# A minibinder on the β-sheet edge of CheD

The starting design is a 67-residue minibinder that lays its third strand alongside a strand of its target, the probable chemoreceptor glutamine deamidase CheD from Pseudomonadota.

Target sequence: MNRHRPHSHRSKPASTQDQPDSVRRYRDPRFDAIAVKVFPGEHYVTSNPDEMLVTILGSCVAACIRDPLAKVGGMNHFMLPEAGGSGWDTASDSMRYGNVAMERLINDILVRGGMRQRLEIKVFGGGNVMKSTANIGHRNADFVEEYLAAESLPIAARHLRGHLPRRVHYFPITGRVMLLELARTEQEAVVRLERDYKSKIQVEPVAGSAELF

Starting binder sequence: SITVRPGEVTLEEIITGDNPSEVRERWIRRAKRILRQRGVDTEDADIQRLVEFLPDGTKRLRVTVRK

The predicted pose of the binder on its target:
Amino acid sequence: MNRHRPHSHRSKPASTQDQPDSVRRYRDPRFDAIAVKVFPGEHYVTSNPDEMLVTILGSCVAACIRDPLAKVGGMNHFMLPEAGGSGWDTASDSMRYGNVAMERLINDILVRGGMRQRLEIKVFGGGNVMKSTANIGHRNADFVEEYLAAESLPIAARHLRGHLPRRVHYFPITGRVMLLELARTEQEAVVRLERDYKSKIQVEPVAGSAELF
Amino acid sequence: SITVRPGEVTLEEIITGDNPSEVRERWIRRAKRILRQRGVDTEDADIQRLVEFLPDGTKRLRVTVRK
């Protein structure tokens, strides 16, 4: 092991696995599965074939990644902080947050026996739901596509951009995705959650180095 | 394909590309018409729009209208 990961700050995205089960897990009879919620700024990795990862996306994106041979996979949920505001001086600073979100998910899969050349990757979200002039959703979708291209990681399926929120149901062991397009009546609740998330990440420093193993 | 059950109509099709939202709105109207022809009031019906991503790169689109 010739890499050392220095840590420069205390804040970092939390793994979903570090939180109480009663907050985020439930049996979903519609899918005959144990649903595990993935909240904004988090990721979750599992080898349990009974677990289905669930997240709700407005302008945020989720990457769903697995190794079908090693039978391990996971999902993240993130957005880029706004560049040129408090705490984020340039677009490259904002991209560093997104790099960490992708790197932590992928490395967690690799540490559990996954291999880069086998990864199957599907990406979702990036909708124009906030009706802001900046179209944050398209920026997030562009980021995830550009990141994966730069890392030479192909995308097996995508459902990005548009104007409606999405609920994603991902089975990490089989790679199955069931995506619900949500109604406009659900949009305000999604926007409120994303606004709260955006406010939090806007003032937090970037933690650690972002490198794939 | 169309599946009709008491109080419920599901339309489903496999596609290879994007499907515009106005096409799905036509499916919803068709499902509601079928329910009304069977005596079901469709006001406040639950509408579900599902996309399943298939291994061969195609998508299964499903619209369900349920009272």

All structures here are modelled, and every verdict on binding is a prediction drawn from them, not a measurement.

Binder residues Arg49, Val51 and Phe53 form backbone hydrogen bonds with target residues Glu181, Leu179 and Val177, respectively. The Phe53 ring also rests against CheD's Phe124, His159, Val177 and Leu179. On the binder strand's other face, Gln48 meets target Leu180, Leu50 covers target Met178 and Leu180, and Glu52 touches Met178 while forming a salt bridge with target Arg176. From the binder's first helix, Arg24 makes a salt bridge with target Glu181.

Each variant is built from, and compared with, the best design so far, called the parent.

## The paired strand and its surroundings

Together, R24Y, L50M and R62K are expected to make little difference to binding. The binder's Tyr24 only grazes target Glu181, giving up the salt bridge, while Met50 keeps leucine's contacts and also reaches target Phe31. Binder position 62 has no lasting contact with either side chain. A loss and a gain may be cancelling, and the parent stays.

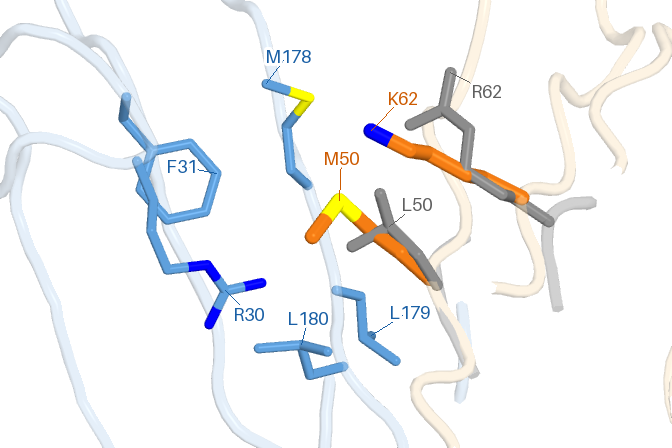
L50M and R62K with target Phe31, Met178 and Leu180, showing old side chains in gray, new ones in orange and target residues in blue. Only one of the repeated predictions is pictured each time, with dashes for its possible hydrogen bonds; only those that persist from model to model count as bonds in the text.

V51T alone is predicted to be neutral. Threonine keeps the hydrogen bond to target Leu179, which makes sense because that bond belongs to the backbone, and both side chains are β-branched and suit a strand. Binder Phe53 picks up a contact with target Ala157, but the variant is not kept.

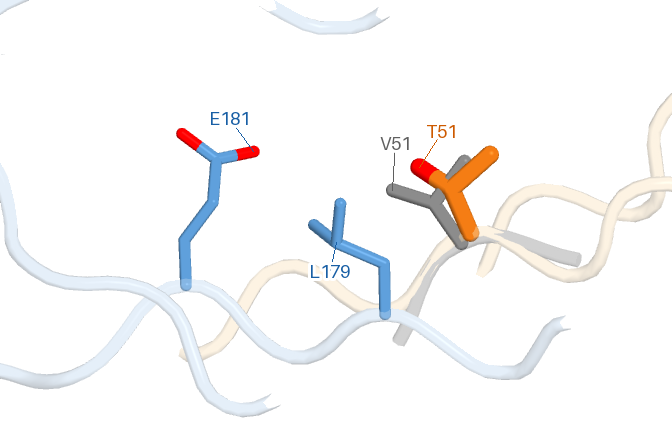
V51T with target Leu179 and Glu181.

Combining S21D, V51T and L54R is expected to help. Binder Thr51 pairs with target Leu179 as valine does, and binder positions 21 and 54 make no persistent contact before or after, so these contacts do not explain the gain. Since V51T alone is neutral, the benefit probably involves at least one of the other mutations. All three pass into the new parent.

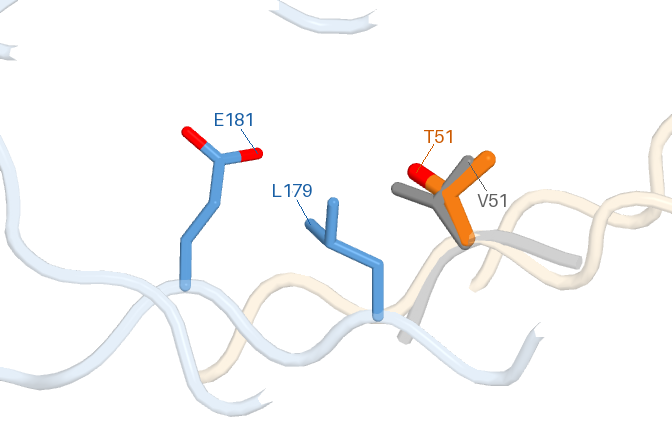
The V51T mutation beside Leu179 and Glu181 of CheD.

## The Phe124 patch and nearby Arg176 of CheD

The next variant carries Q48G, T51S and F53Q, and is expected to hurt binding badly. The binder can no longer be placed reliably, so there are no new contacts to read. Glycine removes the side chain that meets target Leu180, serine favors a strand less than threonine does, and glutamine offers a polar amide to a largely hydrophobic patch. Any of these could contribute.

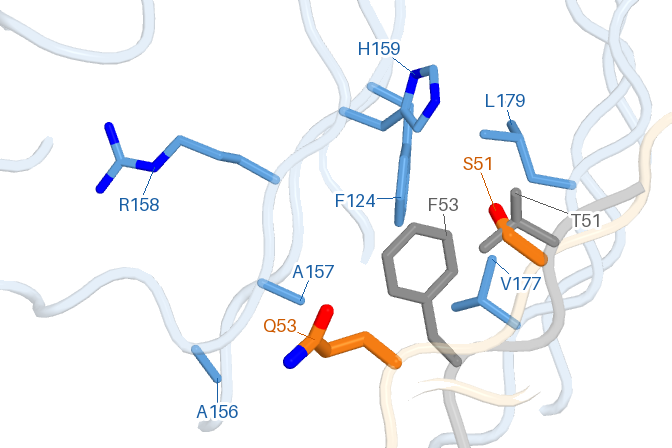
F53Q and T51S with target Phe124, Ala157, His159, Val177 and Leu179.

By itself, F53L is expected to hurt. Leucine preserves the backbone bond to target Val177 and still touches that residue and Phe124, but loses CheD's Ala157, His159 and Leu179. Being hydrophobic is apparently not enough: the broad, flat ring covers surface that leucine cannot.

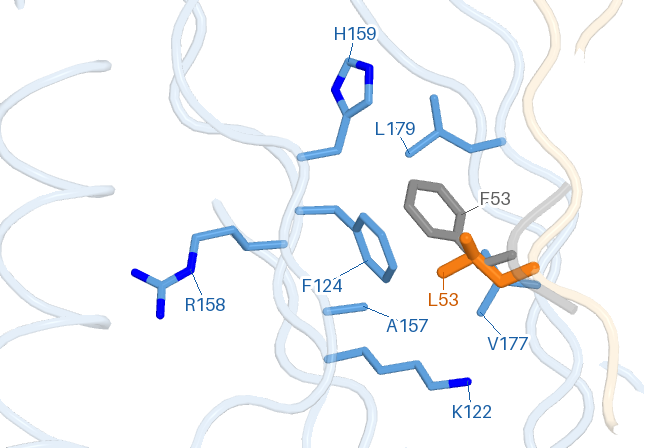
F53L among target Phe124, Ala157, His159, Val177 and Leu179.

One position earlier, E52I is also expected to hurt. Isoleucine still lies against target Met178, but both the packing and the salt bridge with target Arg176 disappear. Although isoleucine suits strands well, a negative charge facing that arginine seems to be worth more.

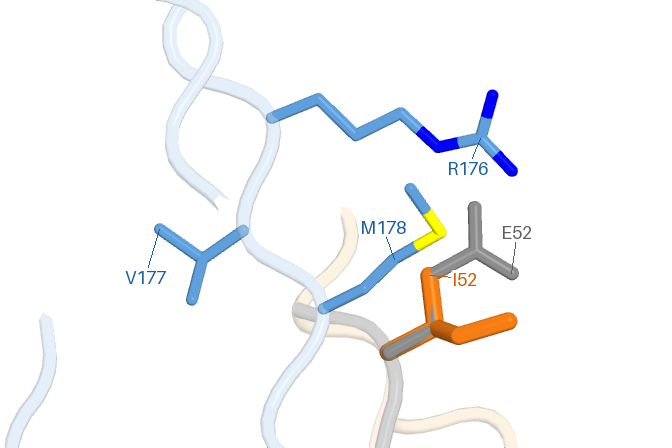
E52I with target Arg176, Val177 and Met178.

When R49K, L50F and F53N come together, they are expected to hurt severely. No dependable bound arrangement emerges. Small, polar asparagine is a poor substitute for the ring on target Phe124, which makes it a plausible cause. However, the added bulk facing target Met178 and Leu180, and the altered side chain facing Glu181, cannot be excluded.

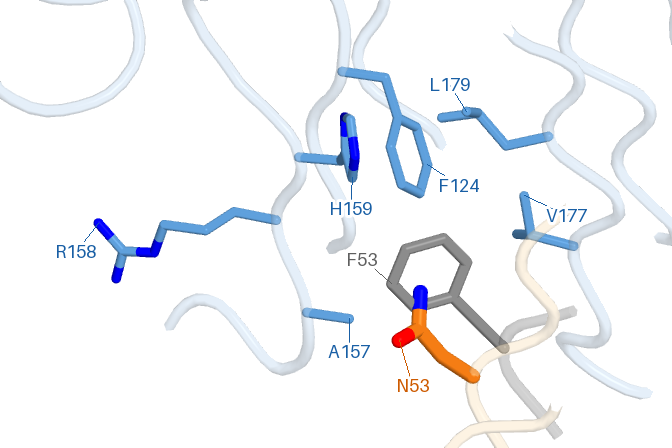
F53N, with the variant overlaid on the parent's pose, beside target Phe124, Ala157, His159, Val177 and Leu179.

## Along the target strand, from Arg176 to Leu180

L50V is expected to help, and it joins the parent. Where leucine sits against target Met178 and Leu180, valine only brushes those residues and Leu179. Lighter contact does not itself explain the improvement. One possibility is that β-branched valine steadies the binder strand in the shape needed for pairing.

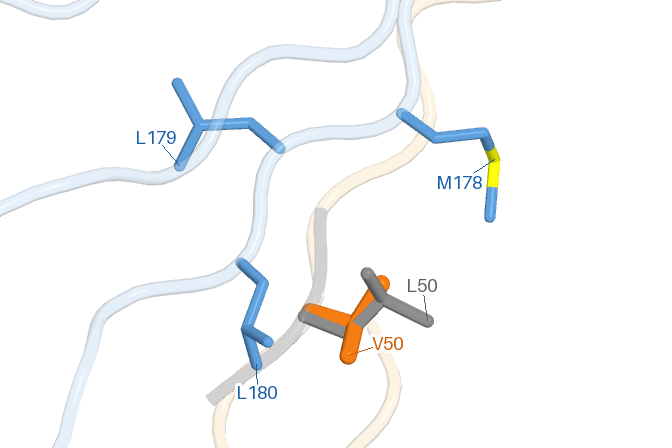
L50V with target Met178, Leu179 and Leu180.

On this new parent, V50I, E52Q and P55W are expected to hurt a great deal. Binder Ile50 settles against target Leu180, while Gln52 keeps target Met178 but loses Arg176, salt bridge included. The parent's loop residue Pro55 also leans on Arg176, whereas tryptophan finds no stable partner. Abandoning this arginine is a likely cause, though the mutations are not tested separately.

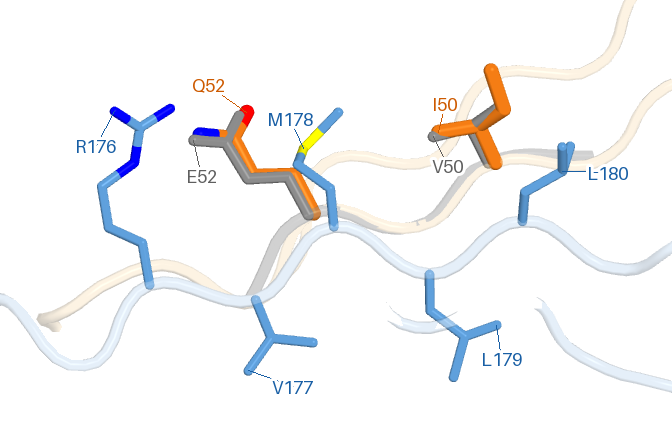
E52Q and V50I along target residues Arg176 to Leu180.

F53L returns, now alongside the binder's Val50, and is again expected to hurt. As before, leucine holds target Phe124 and Val177 but lets go of Ala157, His159 and Leu179. The preference for the ring thus holds with either leucine or valine at binder position 50.

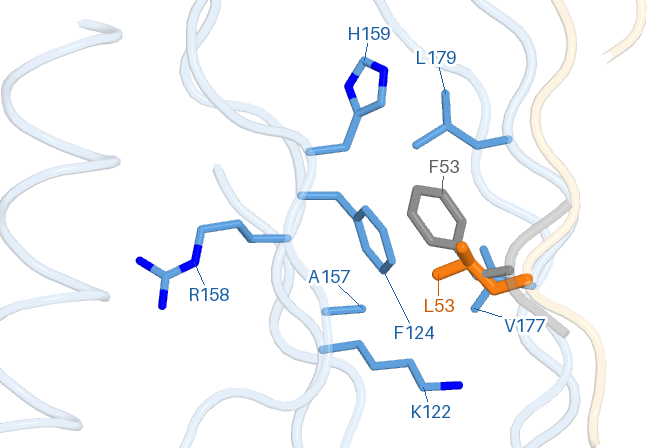
F53L with CheD's Phe124, Ala157, His159, Val177 and Leu179.

A variant with R24Q, V50L and E52R is expected to hurt binding sharply. The salt bridges to target Glu181 and Arg176 both vanish, and binder Arg52, now carrying the same charge as Arg176, touches only target Met178. The binder's Pro55 also loses Arg176, and its Asp21 comes close to the similarly negative Glu181. Binder Leu50 regains its earlier packing, but that reverses a favorable mutation. Poorer charge matching probably accounts for part of the damage.

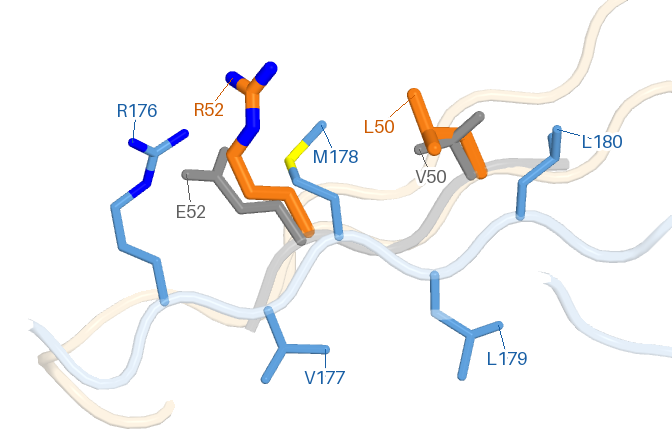
E52R and V50L with target Arg176, Met178 and Leu180.

The single mutation F53M is expected to hurt greatly. Methionine retains the backbone bond and reaches target Phe124, His159 and Val177, but misses Ala157 and Leu179. Next door, binder Glu52 stops packing against target Arg176. A flexible chain may anchor this end of the strand less well than a rigid ring, although the contacts do not settle why the penalty is so large.

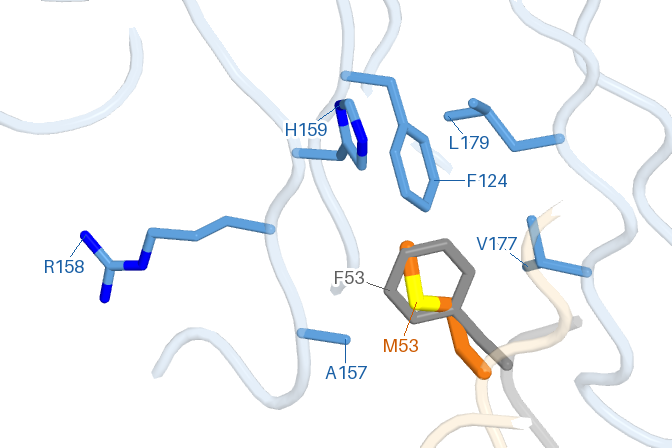
F53M beside target Phe124, Ala157, His159, Val177 and Leu179.

Taken together, R49K, E52Y and F53Y are expected to hurt. Binder Lys49 adds a salt bridge to target Glu181, and binder Val50 sits more firmly on target Met178. Against those gains, the binder's Tyr52 loses target Arg176, and its Tyr53 keeps target Phe124, Ala157 and Val177 but not His159 or Leu179. The added hydroxyl may fit the patch poorly, but the lost charge at position 52 could also explain the result.

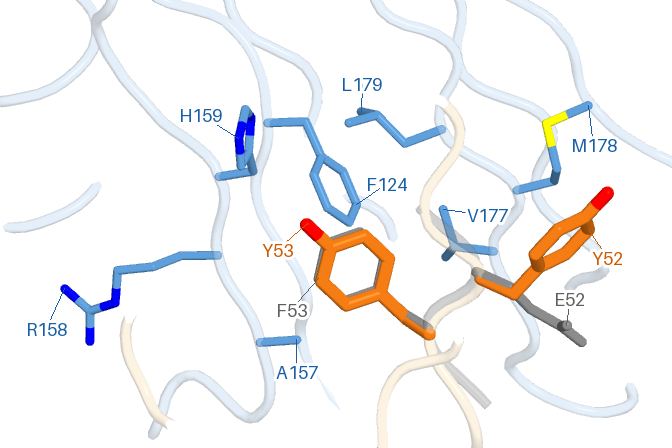
F53Y and E52Y with target Phe124, His159, Val177, Met178 and Leu179.

F53I is likewise expected to hurt. Isoleucine maintains the backbone bond and meets target Phe124, Ala157 and Val177, yet falls short of His159 and Leu179. Binder Glu52 again loses its packing against target Arg176. Every replacement for Phe53 that yields a reliable model loses target Leu179, which suggests that spanning the patch matters.

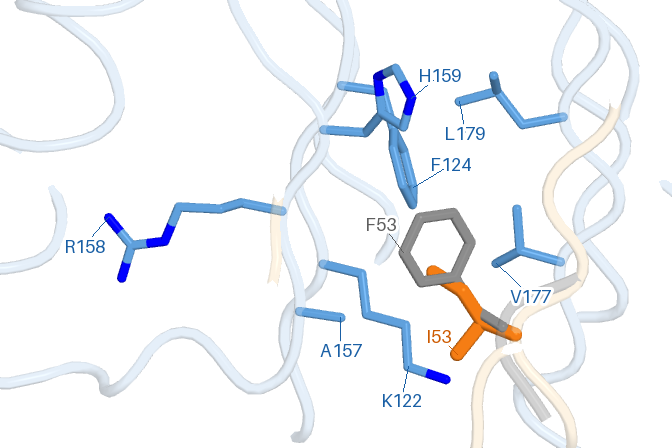
F53I amid Phe124, Ala157, His159, Val177 and Leu179 of the target.

## The binder helix opposite target Glu181

R24K is expected to help, and it is kept. Lysine preserves the salt bridge to target Glu181. Meanwhile, binder Asp21 gains a hydrogen bond to target His159, though it also approaches the like charge of Glu181. The shorter positive side chain may let the helix settle more favorably while offsetting that repulsion.

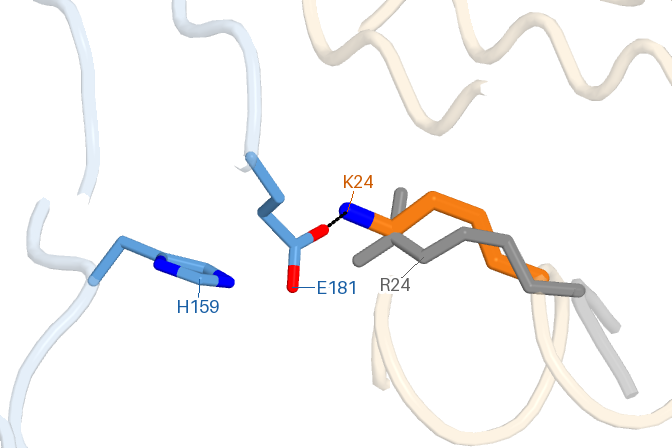
R24K with target His159 and Glu181.

## The interface as a whole

The best design carries S21D, R24K, L50V, V51T and L54R, and is predicted to bind far better than the start.

Final binder sequence: SITVRPGEVTLEEIITGDNPDEVKERWIRRAKRILRQRGVDTEDADIQRVTEFRPDGTKRLRVTVRK

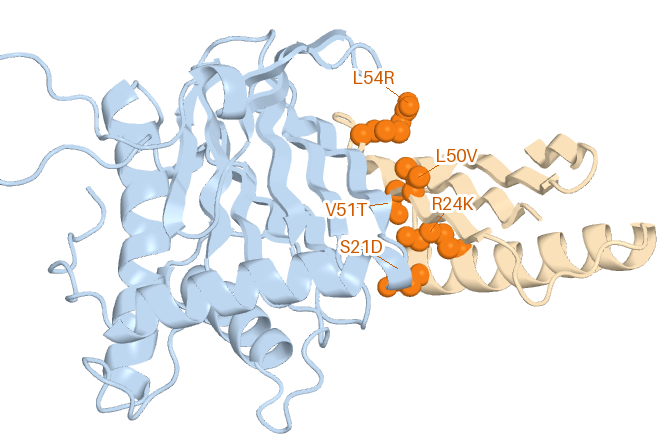
The final complex, with the target in pale blue, the binder in pale orange and side chains that differ from the start as orange spheres.

The predictions favor a binder strand whose positions 49, 51 and 53 pair through the backbone with CheD's Glu181, Leu179 and Val177. At binder position 53 they favor phenylalanine, which in the final model spans target Phe124, Ala157, Val177 and Leu179. They also favor an opposite charge at each end of the target strand: binder Glu52, flanked by Pro55, for target Arg176, and lysine over arginine at binder position 24 for target Glu181. Elsewhere on the binder, position 50 does better with compact valine than with leucine, position 51 accepts valine or threonine, Gln48 rests on target Leu180, and Asp21 offers a hydrogen bond to target His159.

The predictions argue against aliphatic replacements for the binder's Phe53, and against removing or reversing the charge of its Glu52. Polar residues at position 53 also look risky, although they, like most replacements at 52, appear only alongside other mutations.